# Reshaping a nanobody against a mycobacterial minor tail protein

The surface this nanobody covered on its target, a minor tail protein from Mycobacteriaceae, was mostly loops and short strands. Small, nonpolar residues and exposed backbone ran through its middle, with basic side chains toward the edges.

Target sequence (possibly a single domain): MSLDETYVATRRQLRGVAESLIAGPQYRATGTIRLAVRPDGFAGVAVPLAVHGTQLVWPDGAAALAGPVGALADAAGVAPGPPEGVYDVVDPLPVDAALDVDATVADWLYRSHYAGGHAIKTVLPEAHPVLWPEHFDVAATEDEVNYGVSAGDDYHPTPYAYVGPWTERTGPFWNAPFGAVRPLDAAHDVDELAAQITEFFQQGRREL

Starting nanobody: EVQLVESGGGLVQAGGSLRLSCVASGIDIGDDIMAWYRQPPGNERDWVATIWDDFLDYADSVKGRFTVSRDNAKNTLYLQMNSLEPEDTATYYCWDFVNFIWGQGTLVTVSS

Backbone model:
């Protein structure tokens, strides 16, 4: 199985966990779907739940991101399911799905998200980077331009940084339908990724 | 060892104000995602407010009345509670999302 296929499978599982085990329960309890990036995972901002490595963690315990989603939800004491009525839910994680998160590619995903959040704070110091469950990207908006890092999607299956102005741009920097993108490399550590994303965002600001 | 210690709770009449403190030791909370929760008598813990860098978010029931802040020099998280209502009666806890720890709690009683 290729690295990309393993990554996509893990990405879909982690997005499903983020949406159905954290964001959905958080939304029902508090009204927010916002998540936060962490060095080795991601967390709720209004519920004490996080992904750390290959585990879901809470104050009194942890459980592996392996086996049936319903069993994981029971262990964590949460009612699984996406946030309803906020966005069109696509490909929700079924409760009978069996998780099998790959630690290596999950680490690549976490490093990419975390580096993205750092780069956003560096370039846009007044912005508040948010991890969104719908598209599984860490992002912020300033002056009608989106800056972010996606975990991957139908456009590009692995992590990429983007600069997305709301008004269309032309020129060699603007290499995607929605703006500019830069794929991120699994071989780079978090500091290397943060530097590359920061430079890419700075170039995007110059090219506006 | 990491500890969070809440203080500032007490008995207050409806319409009054209180300021809660959460003092951390063993960690620097300056960049951590931190939150306030409360547990009304006989009920589960409810989220109150989160502070995340400069980002502040509040439960609808307290929005406009409560303010979360922090003082990095004192390694302390605050909750300013204004226009208190009897429904605000609870034990208030701070929570650190980085270290996964609760404080011991401080009791707020709002009399009618």
């Amino acid at each position: 199985m290729s690295l990309d296929e393993t990554y996509v499978a893990t990405r879909r599982q982690l997005r499903g966990v983020a949406e159905s085990l954290i964001a959905g329960p958080q939304y029902r309890a508090t009204g927010t779907i916002r998540l936060a990036v962490r060095p080795d995972g991601f967390a709720g901002v209004a519920v004490p739940l996080a992904v750390h490595g290959t585990q879901l963690v809470w104050p009194d315990g942890a459980a592996a991101l392996a086996g049936p989603v319903g069993a994981l939800a029971d262990a964590a004491g949460v009612a699984p399911g996406p946030p309803e009525g906020v966005y069109d839910v696509v490909d929700p994680l079924p409760v009978d799905a069996a998780l099998d998160v790959d630690a290596t590619v999950a680490d690549w995903l976490y490093r990419s998200h975390y580096a993205g959040g750092h780069a956003i704070k560096t370039v846009l110091p007044e912005a508040h980077p948010v991890l969104w469950p719908e598209h599984f990207d860490v992002a912020a908006t300033e002056d009608e331009v989106n800056y972010g890092v996606s975990a991957g999607d139908d456009y590009h299956p692995t992590p990429y940084a983007y600069v997305g102005p709301w008004t269309e741009r032309t020129g060699p920097f603007w290499n995607a339908p929605f703006g500019a993108v830069r794929p991120l490399d699994a071989a780079h550590d978090v500091d290397e990724l943060a530097a590359q994303i920061t430079e890419f965002f700075q170039q995007g600001r110059r090219e506006l | 060892e990491v500890q969070l210690v809440e203080s500032g709770g007490g008995l207050v009449q409806a319409g009054g104000s209180l300021r809660l403190s959460c003092v951390a030791s063993g960690i620097d909370i300056g960049d951590d995602i931190m939150a306030w929760y409360r547990q009304p008598p006989g009920n589960e813990r409810d989220w109150v407010a989160t502070i995340w860098d400069d980002f502040l978010d509040y439960a609808d029931s307290v929005k406009g009345r409560f303010t979360v802040s922090r003082d990095n020099a004192k390694n302390t998280l605050y909750l300013q509670m204004n226009s208190l209502e009897p429904e605000d009666t609870a034990t208030y806890y701070c929570w650190d999302f980085v270290n996964f720890i609760w404080g011991q709690g401080t009791l707020v009683t709002v009399s009618s």

Nothing was tested at the bench: all structures and effects on binding were computed. Each round was compared with the parent, the best design up to that point. Numbering runs sequentially along each chain, not by an antibody scheme, and residues belong to the nanobody unless labelled as the target's.

## The central stretch and the CDR2 flank

Round 1 made the substitution F97Y in CDR3, where phenylalanine had lain against target G44, V45, A46 and V47. Predicted binding was greatly improved, and this design became the parent. The tyrosine kept most of that packing, reached target A43 and P48, and hydrogen-bonded to the backbone of target V47, while its own backbone bonded to target R38. A ring tipped with a hydroxyl probably suited a surface that mixed small nonpolar side chains with open peptide groups.

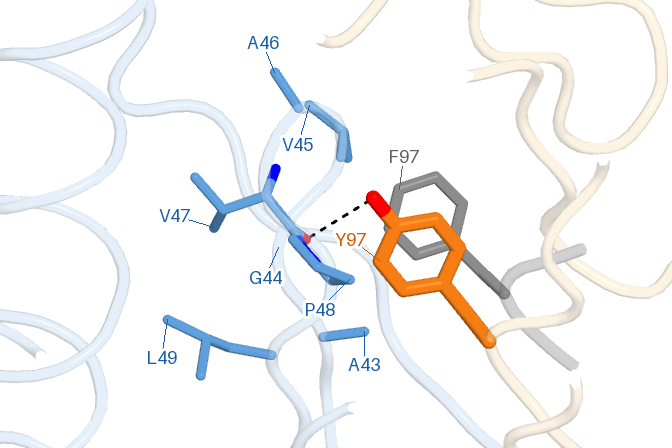
F97Y beside target residues A43 to L49, with the old side chain in gray, the new one in orange and the target in blue. Dashes in these pictures mark polar contacts in a single prediction; some don't hold up in repeat predictions, and the text doesn't count them.

Round 2 tried the same exchange in CDR2, F55Y, on a ring that touched target R34 and H128. Predicted binding was essentially unchanged, so the parent stayed. The tyrosine retained only the H128 contact, and its hydroxyl found no partner, which may be why it added nothing.

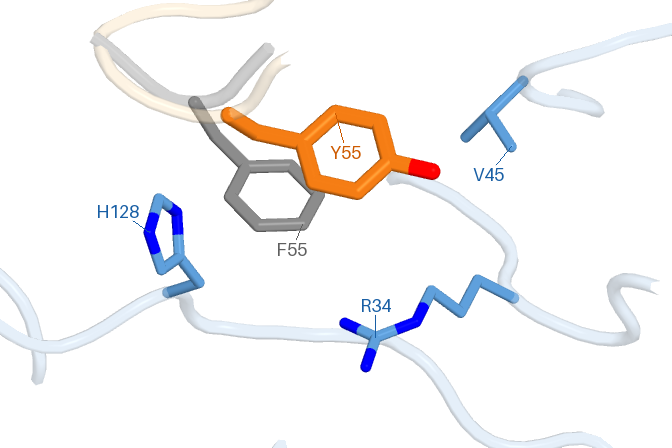
F55Y with target R34, V45 and H128.

Round 3 paired I33P in CDR1 with Y97L. I33 had rested on target V45, and Y97 had spanned the central stretch. The pair ranked far worse. Proline made no lasting contact, and leucine only grazed target R38, A43 and G44. Losing the tyrosine's ring and hydrogen bonds was a plausible cause, though proline may also have distorted CDR1.

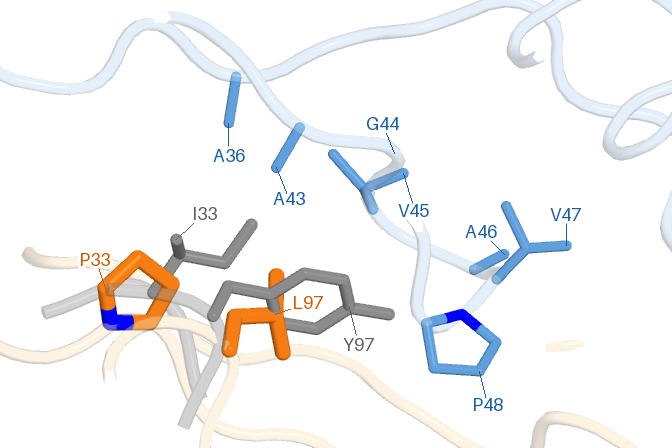
Y97L and I33P with target A36 and A43 to P48.

In round 4, D57Y replaced a CDR2 aspartate that formed a salt bridge with target R34. The substitution was predicted to weaken binding. Tyrosine settled on target V45, while W52 and Y97 lost their contacts with that valine. The new packing apparently could not make up for the missing charge pair.

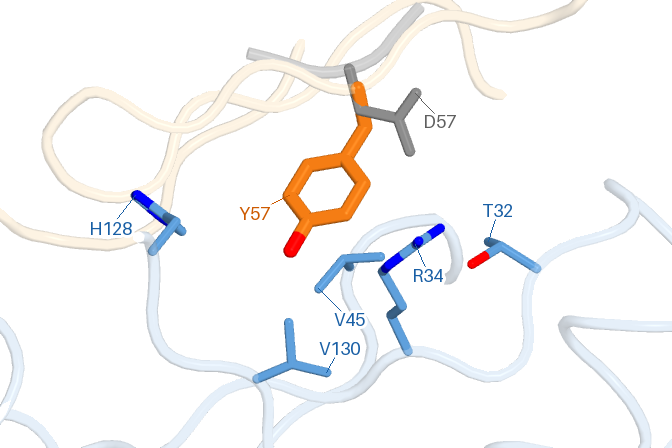
D57Y among target T32, R34, V45, H128 and V130.

## The CDR3 aromatics and CDR1

Round 5 changed two CDR3 residues with W95K and F100H. The tryptophan had covered target P48 and P59, and the phenylalanine had touched target R38, A50, H52 and V57. This variant underperformed badly in silico. Its placement on the target was too uncertain for contacts to be read. Aromatic rings stack well on prolines and small aliphatic groups, so more polar replacements may have undermined the patch, but their separate effects were unknown.

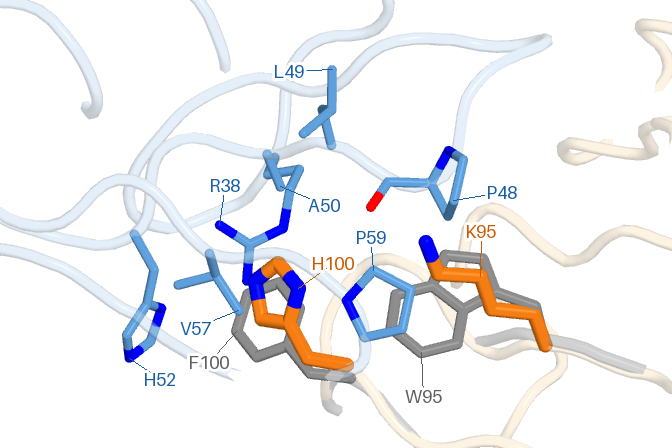
F100H and W95K, laid onto the parent's pose, with target R38, P48, A50, H52, V57 and P59.

Round 6 tested I33E alone, at the isoleucine touching target V45. Predicted binding was reduced. Glutamate still lay against the valine but gained no polar partner, so its charge probably paid a price for leaving water.

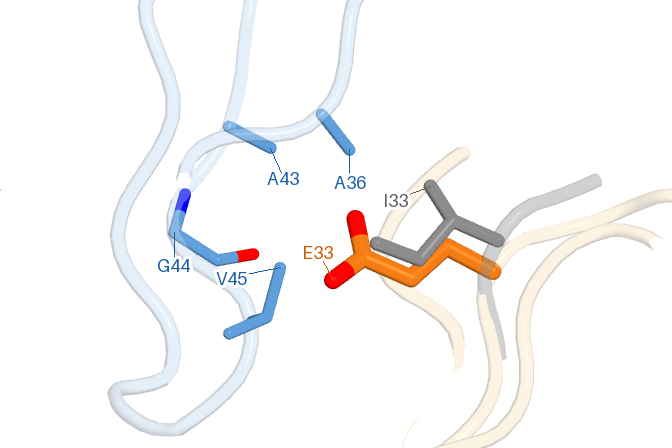
I33E near target A36, A43, G44 and V45.

Round 7 introduced F100Y where the ring met target R38, A50, H52 and V57. It ranked worse than the parent. The tyrosine gained a hydrogen bond to R38 and lost touch with H52. The contacts did not clearly explain the drop, but they showed that an extra hydrogen bond need not improve a prediction.

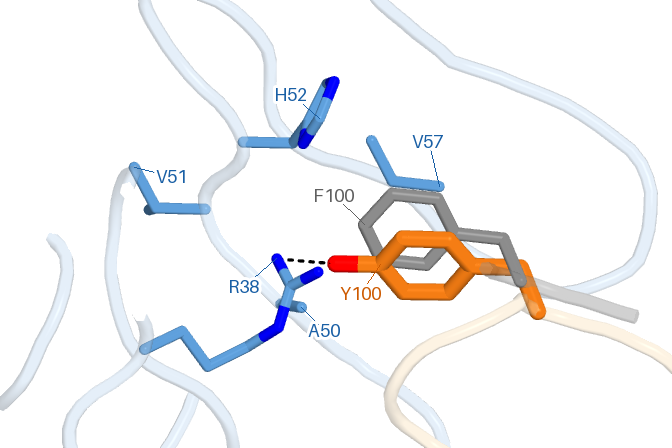
F100Y with target R38, A50, H52 and V57.

## CDR2 and the central backbone

Round 8 combined T50N and D54N in CDR2. T50 had hydrogen-bonded to the backbone of target V45, whereas D54 only brushed target H128. Together they were predicted to diminish binding sharply. N50 preserved the hydrogen bond, N54 had no persistent contact, and F55 came away from target R34. These modest shifts left the size of the loss unexplained.

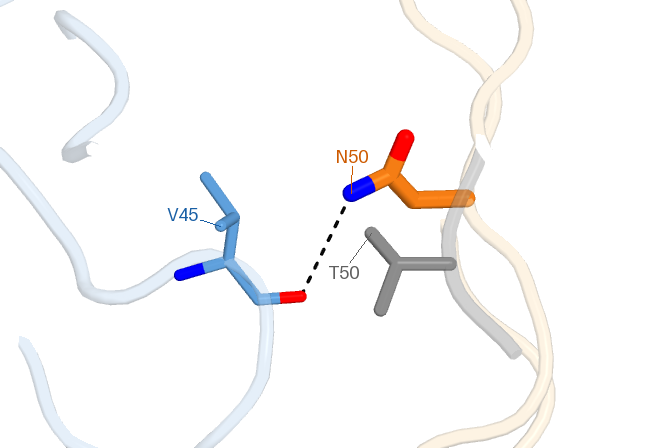
T50N next to target V45.

Round 9 made D57Q, at the aspartate paired with target R34. The variant underperformed the parent in silico. Glutamine touched target T32 and formed no salt bridge. Since an aromatic and a neutral polar replacement had both fallen short, the negative charge seemed to be what mattered.

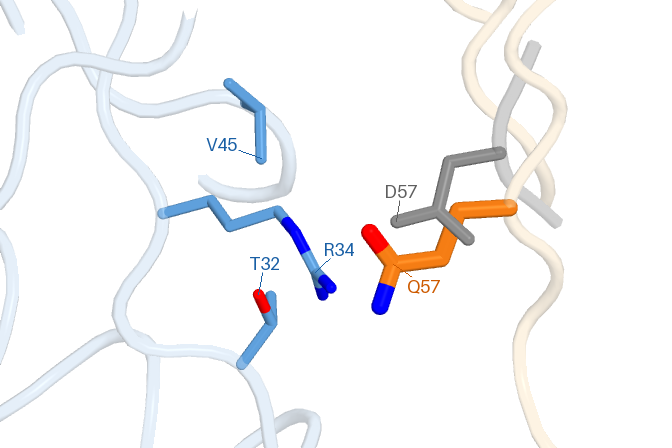
D57Q with target T32, R34 and V45.

In round 10, Y97S exchanged the tyrosine lying along target A43 to P48 for a small side chain. Predicted binding fell steeply. Serine made only a glancing contact with target R38. A hydroxyl alone was evidently insufficient, probably because the ring was needed both to cover the surface and to carry that group to the target's backbone.

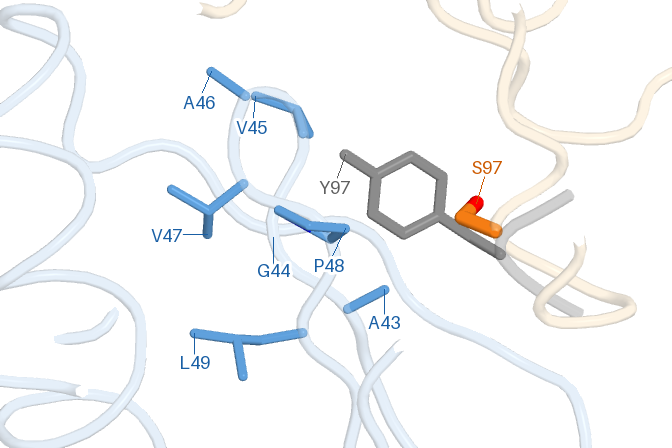
Y97S alongside target residues A43 to L49.

## Around target G44 and R38

Round 11 brought together I33Q and L56M. I33 had packed against target V45, while L56 in CDR2 had no regular contact. The pair was predicted to strengthen binding and became the new parent. Q33 hydrogen-bonded to the backbone of target G44, M56 stayed off the target, and F55 shifted from target R34 toward A127 and P129. A neutral amide can donate a hydrogen bond without burying a charge, which could explain the contrast with I33E, although the methionine's share was not isolated.

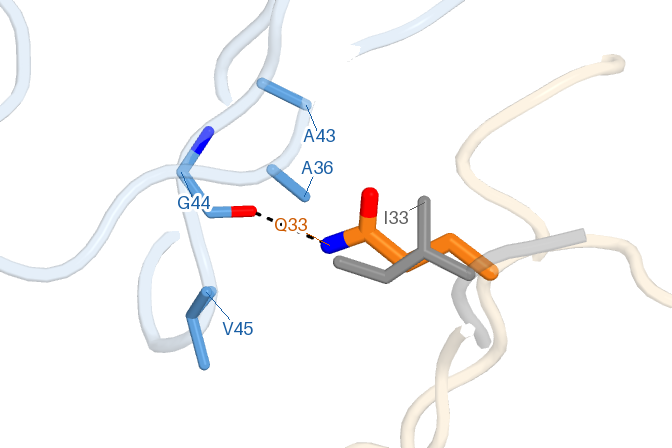
I33Q near target A36, A43, G44 and V45.

Round 12 made V98D in CDR3, at a valine in only marginal contact with target R38. It outperformed the parent in silico and was carried forward. The aspartate formed a salt bridge with R38, which also gained contacts with Q33 and the backbone of D31. Giving this arginine an oppositely charged partner probably accounted for the gain.

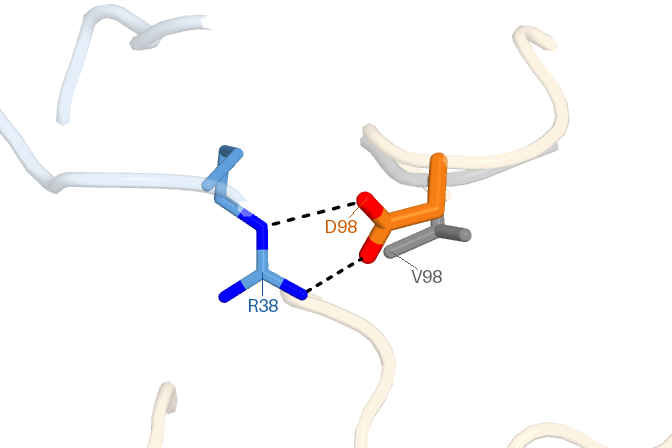
V98D facing target R38.

## The interface rim and its inner neighbours

Round 13 coupled T50N with D53F. T50 had packed on target V45 and bonded to its backbone, and the backbone of D53 had bonded to target K121. The result ranked far worse. N50 kept the threonine's contacts, and F53 spread over target V37, Y114, G117, H118, K121 and P129, but D31 and Q33 lost hold of target R38. The bulky ring may have nudged the nanobody out of place. T50N was also suspect, having appeared in round 8, but it was never tested alone.

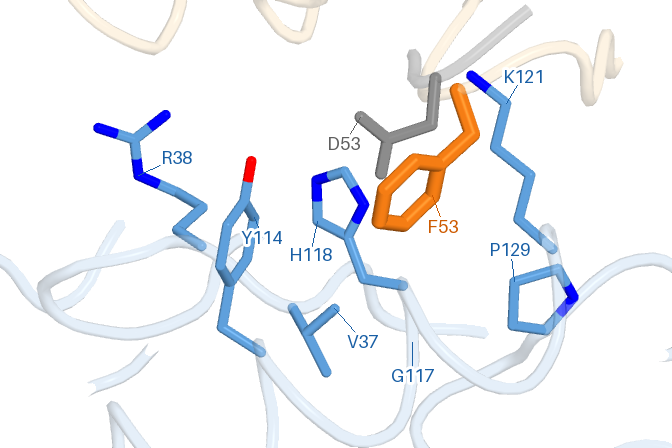
D53F among target V37, Y114, G117, H118, K121 and P129.

Round 14 joined F55Q with Y97F. F55 had covered target A127, H128 and P129, and Y97 had packed along the central stretch, bonding to the backbone of target V45 and V47. The combination was predicted to diminish binding. Q55 gave up A127 but bonded to the backbone of P129, while F97 kept the packing without the hydrogen bonds. That agreed with round 1 on the hydroxyl's value, though F55Q may have contributed.

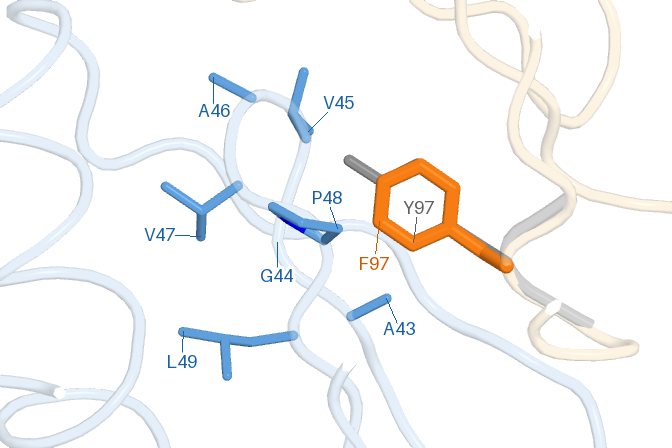
Y97F beside target residues A43 to L49.

Round 15 made M56Q and F100I. M56 had scarcely reached target H128, and F100 had rested on target H52 and V57. Predicted binding stayed about level, and the parent was retained. Q56 made no stable contact, while I100 kept V57 and traded H52 for target P59. At least in this pairing, position 100 seemed to accept a nonpolar side chain without a ring.

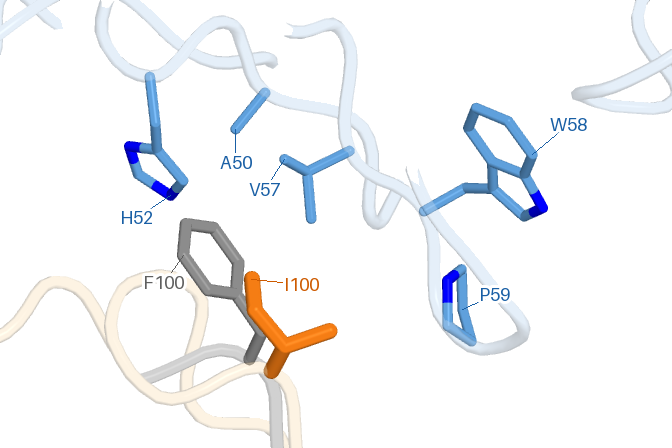
F100I with target A50, H52, V57, W58 and P59.

## What this target wants

The best design came from round 12. It carried I33Q, L56M, F97Y and V98D, ranked far better than the start, and had a confidently predicted interface.

Final nanobody: EVQLVESGGGLVQAGGSLRLSCVASGIDIGDDQMAWYRQPPGNERDWVATIWDDFMDYADSVKGRFTVSRDNAKNTLYLQMNSLEPEDTATYYCWDYDNFIWGQGTLVTVSS

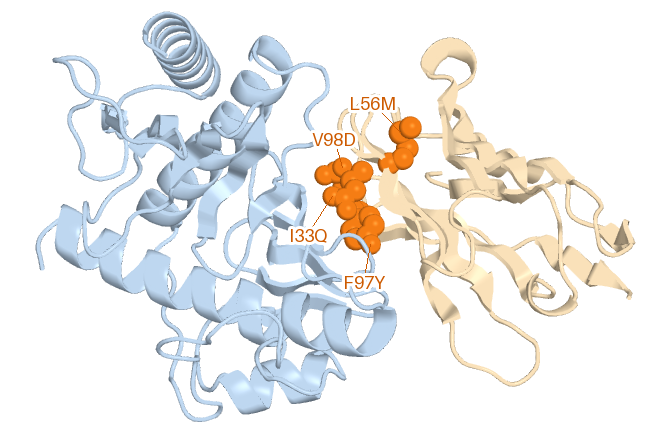
The whole final complex, with the target in pale blue, the nanobody in pale orange and the side chains that differ from the start as orange spheres.

The predictions favored a binder that both covers target A43 to P48 and hydrogen-bonds to its backbone. Tyrosine at 97 did this best, supported by Y37, W47, T50 and probably a neutral amide at 33. They also favored acidic partners for the target's basic residues: D57 for R34 and D98 for R38, with D54 meeting K121 in the final model. W95 and W102 covered target P48 and P59, a nonpolar residue at 100 suited target V57, and W52 and F55 lay beside target H128.

The models argued against shrinking residue 97, removing the charge at 57, placing glutamate at 33 or adding a hydroxyl at 100. Asparagine at 50, phenylalanine at 53, proline at 33 and lysine at 95 also call for caution, although each ranked poorly only in company with another substitution.